# A nanobody against a bacterial methyltransferase domain

The nanobody covered a patch of β-strands, with adjoining helices and loops, on a methyltransferase small domain-containing protein from Alphaproteobacteria. This surface mixed hydrophobic side chains, charged residues and accessible backbone. All structures and binding effects described here were computed, and would need experiments to confirm them.

Target sequence: MMAASTALAPDVPAHTIDAFHRGRFWLVQPRQGHRAGMDAMMLAAAVPSGFSGRLADFGAGAGGAALALLSRCPQARAVLVERSAEMAAFAVATLAHPGNAHLGDRALVLTADVTLAGRARAQAGLADKSFDFVIMNPPFNAAEDRSTPDALRRQAHVTEDGLFERWIRSAAAVVKPRGGLAVIARPEQLVAILDAVEGRFGDAEMLCVHPRPEAAAIRIVVRAVLGARGKLSIRPPLILHGPSGNQPTERTEMISNGLASLFGD

Starting nanobody: EVQLVESGGGLVQPGGSLRLSCAASGFTISKYHHSWVRQAPGKGLEWIGRIYQAGTTKYNPSLQSLVTISRDNSKNTLYLQMNSLRAEDTATYYCARVDPTDLDAFDYWGQGTTVTVSS

Folding the sequences together gives this model.
Amino acid sequence: MMAASTALAPDVPAHTIDAFHRGRFWLVQPRQGHRAGMDAMMLAAAVPSGFSGRLADFGAGAGGAALALLSRCPQARAVLVERSAEMAAFAVATLAHPGNAHLGDRALVLTADVTLAGRARAQAGLADKSFDFVIMNPPFNAAEDRSTPDALRRQAHVTEDGLFERWIRSAAAVVKPRGGLAVIARPEQLVAILDAVEGRFGDAEMLCVHPRPEAAAIRIVVRAVLGARGKLSIRPPLILHGPSGNQPTERTEMISNGLASLFGD
Amino acid sequence: EVQLVESGGGLVQPGGSLRLSCAASGFTISKYHHSWVRQAPGKGLEWIGRIYQAGTTKYNPSLQSLVTISRDNSKNTLYLQMNSLRAEDTATYYCARVDPTDLDAFDYWGQGTTVTVSS
């Protein structure tokens, strides 16, 4: 019976509205360019179950990973950090969608460059020691295909030299002591990620994601704790599908739908 | 510097209506969530409602039928419309910006504007 404010019509260009977590949340996404999918669901699942703190999503895009986290962790709060004003508009539209009414009051979109340092970063809204966790899916597409016509796609997919160093440095500045970090990337990025983590985060855990049991990994997820001193561990892999066919494994289905955490905690 | 300045308070008769304004400077209001909060004499703070970055609103259920929060981005101003006012609505009314790094807290408050409902 209660009158509720209707969600504003999306004020974004060509888009789709897509269901996630079996309809428990929805994304307003660009029709072309960076779109949330498997990576966002796995990144969100790297955060432990029962997480109740404040989280920053670096490079949030339309909000896929952040909303997947909020859907699984009802006590959590999220700041969606996105430097592209165009992509940030999709994230704002996502938070306004009526299917997300139970999530939108726990999130805010911050248009900011996560690579800023010191006073400039704080003035952009990313205060030191203000978050319990940072998650990130930095753009890691090779820059050699400059013919891509969509500016949003280029922004989301071009990998810069030193990208993981700059992003992980900023994460180390904005998380509280003992705060968490999770990064999803391609396997060839592992060395860059571990180099950036060294001296900042410890108790690092990594996990490989394989499309099939006998196929090479297509993604890695690294999770770590600020100021911890423990060694790297390599955790059991996530296998997306069985040996043949396209049916997801039960674990993939649970993780993709916010019913389990990636690292089992 | 970030400022929020409330205005539009004053004396109003029971059953009357009043619109309060909150003018923002030093930042763009559409980039943040904002709340209206009031404090009756001798009482604690009472949350009225919140307007979110995207323009959606939520209200204290006990006040929902009596209040409407809106904003005008071109004037960088928030509004609180109050209807069917009663003596118990006498209070100082504040607008506050939600802290972007702690969505359960406010980082800037206005000085408040006083509404007195009296015959």

Residues are numbered sequentially along each chain, without an antibody numbering scheme. In the starting model, the binder's His33 and Gln53 hydrogen-bonded to the backbone of a target strand at Ala107 and Val109. The binder's Lys58, Asp102 and Asp104 formed salt bridges with target Asp105, Arg54 and Arg77, respectively. Each variant was made from, and compared with, the best design so far, called the baseline.

## CDR2 beside target Asp105

Y52K, in CDR2, was predicted to destabilize the complex greatly and was discarded. The tyrosine had rested against target Asp105, whereas the lysine variant could not be placed reliably. A lysine near an aspartate might look attractive, but a flexible, charged chain may have been a poor substitute for the ring's packing surface.

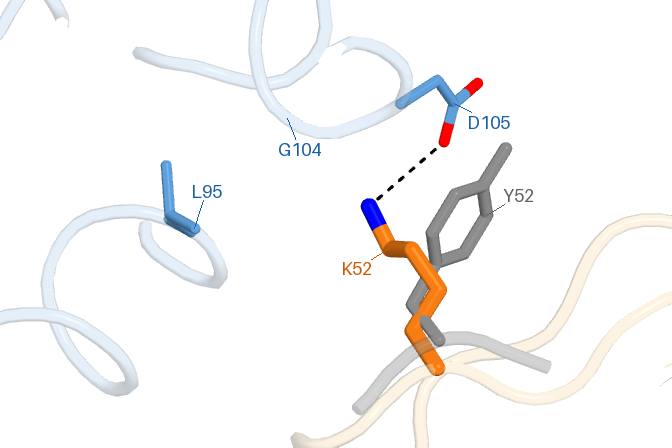
Y52K near target Leu95, Gly104 and Asp105, with the old side chain gray, the new one orange and target residues blue. These views use one predicted model apiece and draw its polar contacts as dashes; the text follows the consensus of the predictions, so the two can differ.

## CDR3 over the strands and Arg54

With P100I, in CDR3, the prediction was a large stabilization, and this variant became the baseline. Proline had only grazed target Val79 and Leu108. Isoleucine packed against both and reached Leu110, probably burying more of this hydrophobic strand surface. Elsewhere, the binder's Arg50 gained a salt bridge and Tyr52 a hydrogen bond, both to target Asp105, so the benefit may not have been purely local.

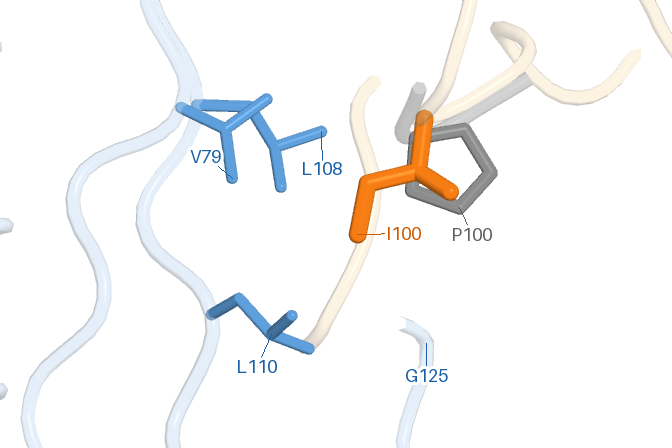
P100I with target Val79, Leu108, Leu110 and Gly125.

D102N was predicted to stabilize the complex and was carried forward. The starting salt bridge to target Arg54 was already absent from the baseline, where Asp102 merely brushed the arginine, and asparagine did the same. The contacts therefore did not explain the gain, although a neutral amide may cost less to desolvate than a poorly paired carboxylate.

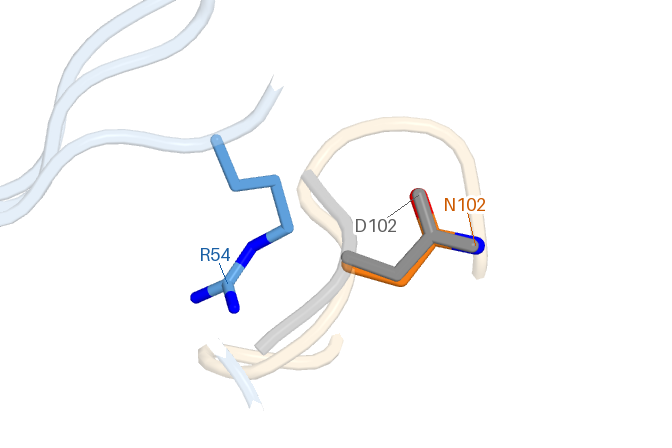
D102N beside target Arg54.

The neighboring edit T101V left predicted stability about the same, so threonine stayed. The hydrogen bond to target Arg54 came from the binder's backbone and survived the swap. Valine added contact with target Ser130, to no evident benefit.

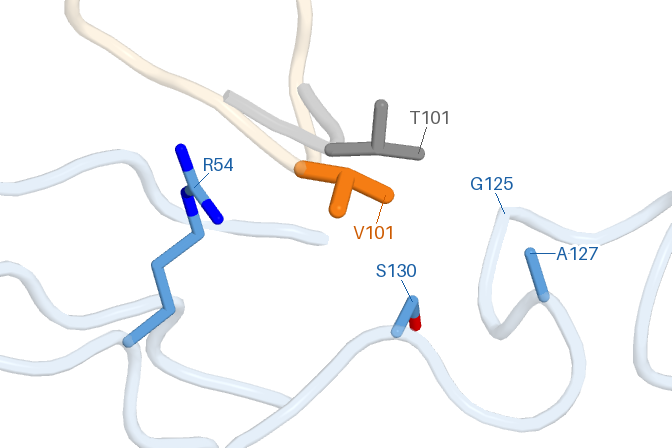
T101V with target Arg54, Gly125, Ala127 and Ser130.

For N102Y, a large destabilization was predicted, and asparagine was retained. Tyrosine lay against target Arg54, which asparagine had scarcely reached, so more contact did not mean a better complex. Perhaps this position accommodated a compact side chain more easily than a bulky ring.

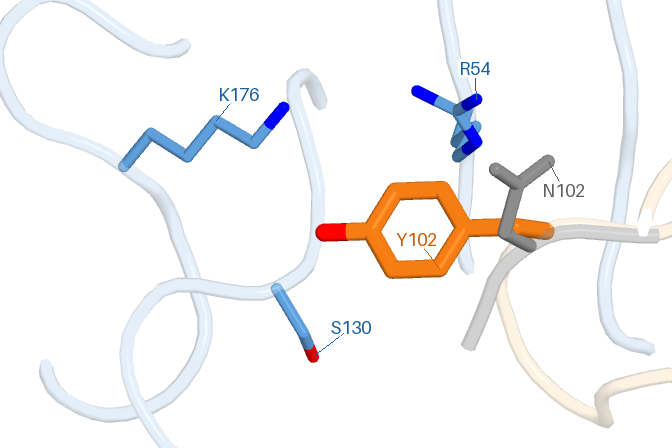
N102Y with target Arg54, Ser130 and Lys176.

T101D was predicted to destabilize the complex severely and was dropped. Threonine had made its backbone hydrogen bond to target Arg54, but with aspartate no trustworthy binding arrangement emerged. Since valine had been tolerated, the likely problem was a charge introduced close to hydrophobic target residues.

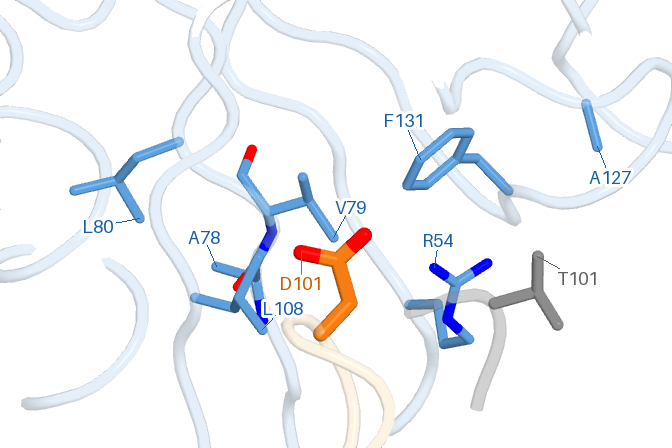
T101D, superimposed on the baseline's pose, with target Arg54, Val79, Leu108 and Phe131 among the residues drawn.

## CDR1, CDR2 and the helical flank

One variant combined K31M in CDR1 with T56Y, T57L and Y59R in CDR2. Together they were predicted to destabilize the complex greatly, and none was kept. Met31, like the lysine before it, only skimmed the target around Leu108 and Val109. Thr56 had touched target Leu8, whereas Tyr56 spread across Ala4, Leu95, Ala96, Ala101 and Gly104 and hydrogen-bonded to the backbone of Leu95 and His97. Binder positions 57 and 59, previously without steady partners, both met target Met2, and the binder's Ala54 gained contact with target Leu95 and Ala96.

Against these gains, target Asp105 lost its salt bridge to the binder's Arg50 and its hydrogen bond to Tyr52, which also left target Gly104. Those losses may have outweighed the new contacts, but no single edit could be blamed.

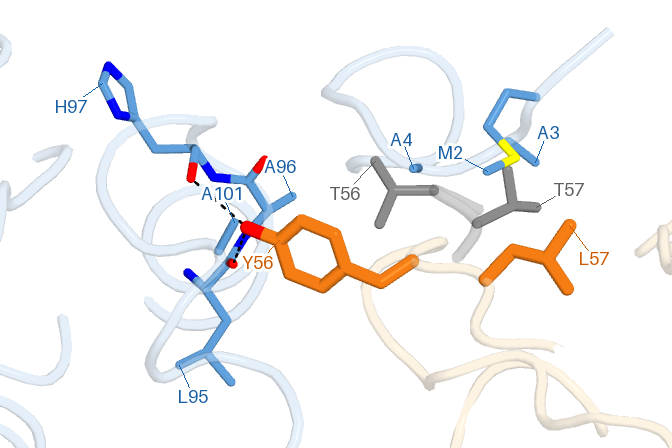
T56Y and T57L with target residues including Met2, Ala4, Leu95, Ala96 and His97.

I29V, in CDR1, made no appreciable difference to predicted stability and was not adopted. Neither side chain had a steady contact with the target, consistent with a position outside the interface.

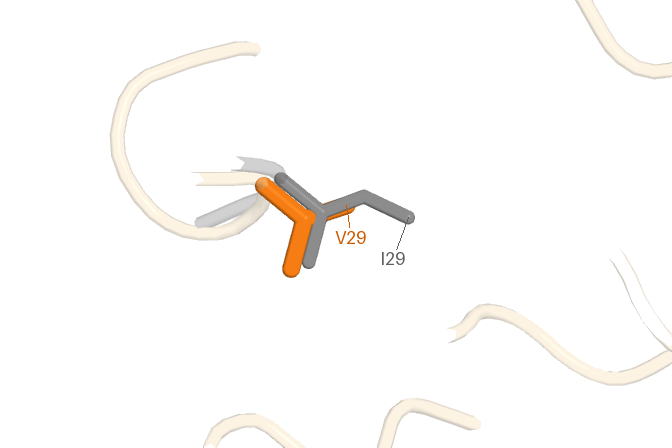
I29V, with no target residue near enough to be drawn.

H34M in CDR1, Y52L and T56G in CDR2, and T101V in CDR3 were then tried together. The combination was predicted to stabilize the complex, and all four edits entered the baseline. Binder position 34 had no steady target contact before or after. Leu52 preserved the packing against target Gly104 and Asp105 without tyrosine's hydrogen bond, and Gly56 gave up the contact with target Leu8. Val101 lay against target Ser130 and Phe131, while the backbone hydrogen bond to Arg54 disappeared.

Elsewhere, the binder's Ala54 settled onto target Leu95 and Ala96, while Gln53 lost contact with target Leu108 and Ile100 with target Val79. A better fit against the helix was conceivable, though the same Ala54 contacts had appeared in the unfavorable combination. T101V alone had been neutral, and the gain could not be assigned to any one edit.

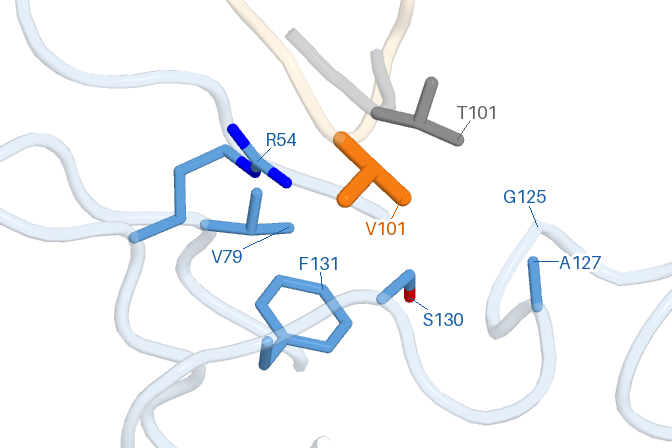
T101V in the combined variant, with target Arg54, Val79, Ser130 and Phe131 among the residues drawn.

L52H brought a large predicted destabilization, so leucine remained. Histidine kept the contact with target Gly104, traded Asp105 for Leu95, and hydrogen-bonded to the backbone of Gly104 and Ala107. The binder's Gln53 and Ile100 regained their lost contacts, while its Ala54 lost target Leu95. The new hydrogen bonds may not have repaid the cost of burying a polar imidazole. Taken with the lysine result, this suggested a preference for the largely hydrophobic bulk of leucine or tyrosine.

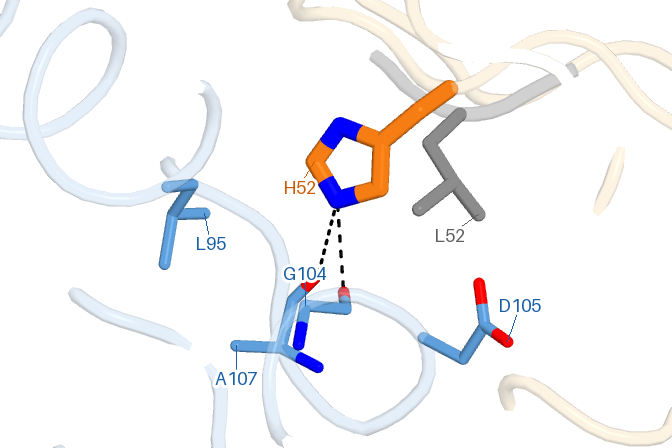
L52H with target Leu95, Gly104, Asp105 and Ala107.

## CDR3 around target Leu108 and Phe131

L103V was predicted to destabilize the complex sharply and was rejected. Leucine had lain along target Arg106, Ala107 and Leu108, where a loop runs into the strand. Valine lost those contacts and touched target Arg77 instead. Hydrophobicity alone apparently did not suffice, as the shorter, β-branched side chain probably lacked leucine's reach.

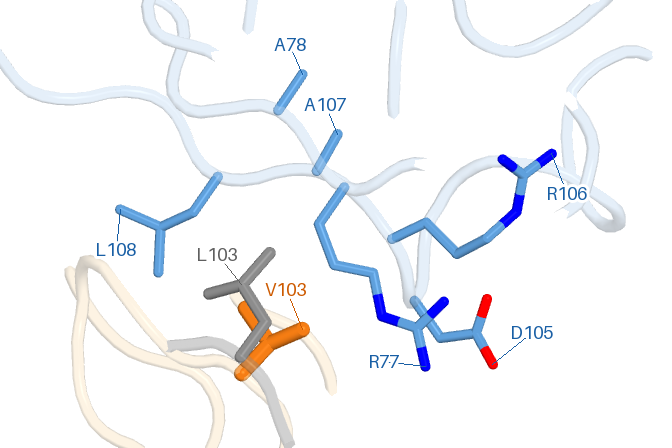
L103V with target Arg77, Ala78 and Asp105 through Leu108.

Predicted stability was essentially unchanged by I100V, and isoleucine stayed. Valine lost the contact with target Gly125 but still covered Leu108 and Leu110. Packing against these two leucines, which proline had not achieved, seemed to be what mattered here.

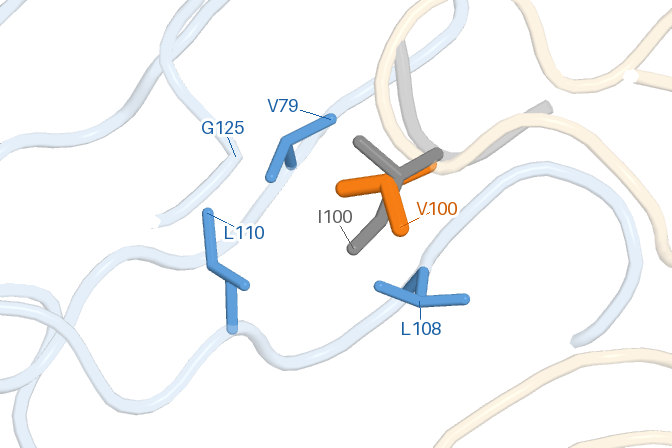
I100V with target Val79, Leu108, Leu110 and Gly125.

The reversion V101T was predicted neither to stabilize nor to destabilize the complex appreciably, so the baseline kept valine. Threonine maintained the contacts with target Ser130 and Phe131 and restored the backbone hydrogen bond to Arg54, while the binder's Ile100 regained target Val79. This suggested that the earlier combined gain had not depended on Val101.

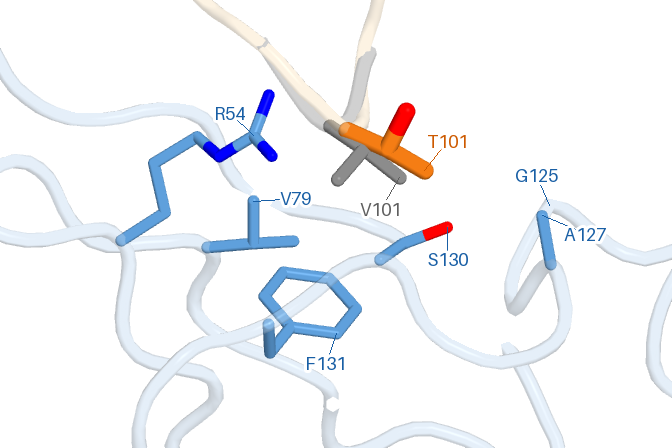
V101T with target residues including Arg54, Val79, Ser130 and Phe131.

V101I came out about level with the baseline in predicted stability and was not taken up. Isoleucine added target Ala127 to valine's contacts with Ser130 and Phe131. The site appeared to have room for another carbon without rewarding it.

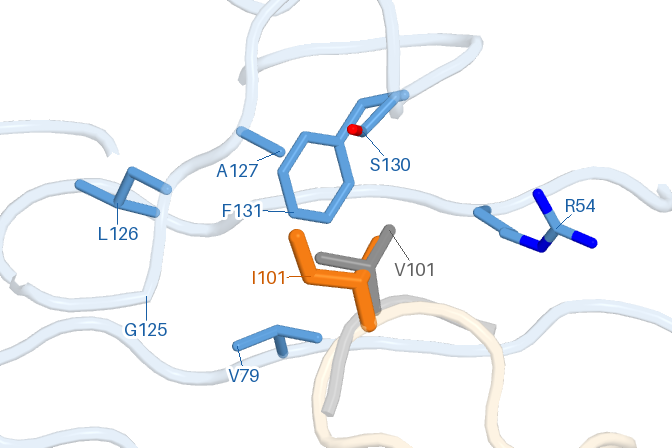
V101I with target residues including Arg54, Ala127, Ser130 and Phe131.

## The interface as a whole

The best design carried H34M, Y52L, T56G, P100I, T101V and D102N. Together these edits were predicted to stabilize the complex greatly relative to the start, and the interface was modelled with confidence.

Final nanobody: EVQLVESGGGLVQPGGSLRLSCAASGFTISKYHMSWVRQAPGKGLEWIGRILQAGGTKYNPSLQSLVTISRDNSKNTLYLQMNSLRAEDTATYYCARVDIVNLDAFDYWGQGTTVTVSS

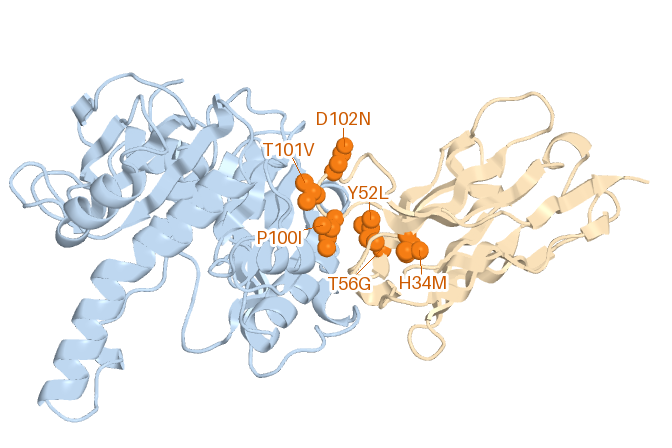
The whole final complex, with the target pale blue, the binder pale orange and side chains that differ from the start as orange spheres.

The predictions favored hydrophobic cover of the target strand around Leu108, supplied by isoleucine or valine at binder position 100 and leucine at 103. They also favored leucine or tyrosine at 52, a compact, neutral asparagine at 102, and uncharged threonine, valine or isoleucine at 101. Around these, the binder's His33 and Gln53 bonded to the strand backbone, its Ala54 met the helix, and its Lys58 and Asp104 paired with target Asp105 and Arg77. These supporting positions were never edited, so their importance remained untested.

The substitutions to avoid, on these predictions, were lysine or histidine at 52, aspartate at 101, tyrosine at 102 and valine at 103. Extra contacts or hydrogen bonds alone were a poor guide to predicted stability on this surface.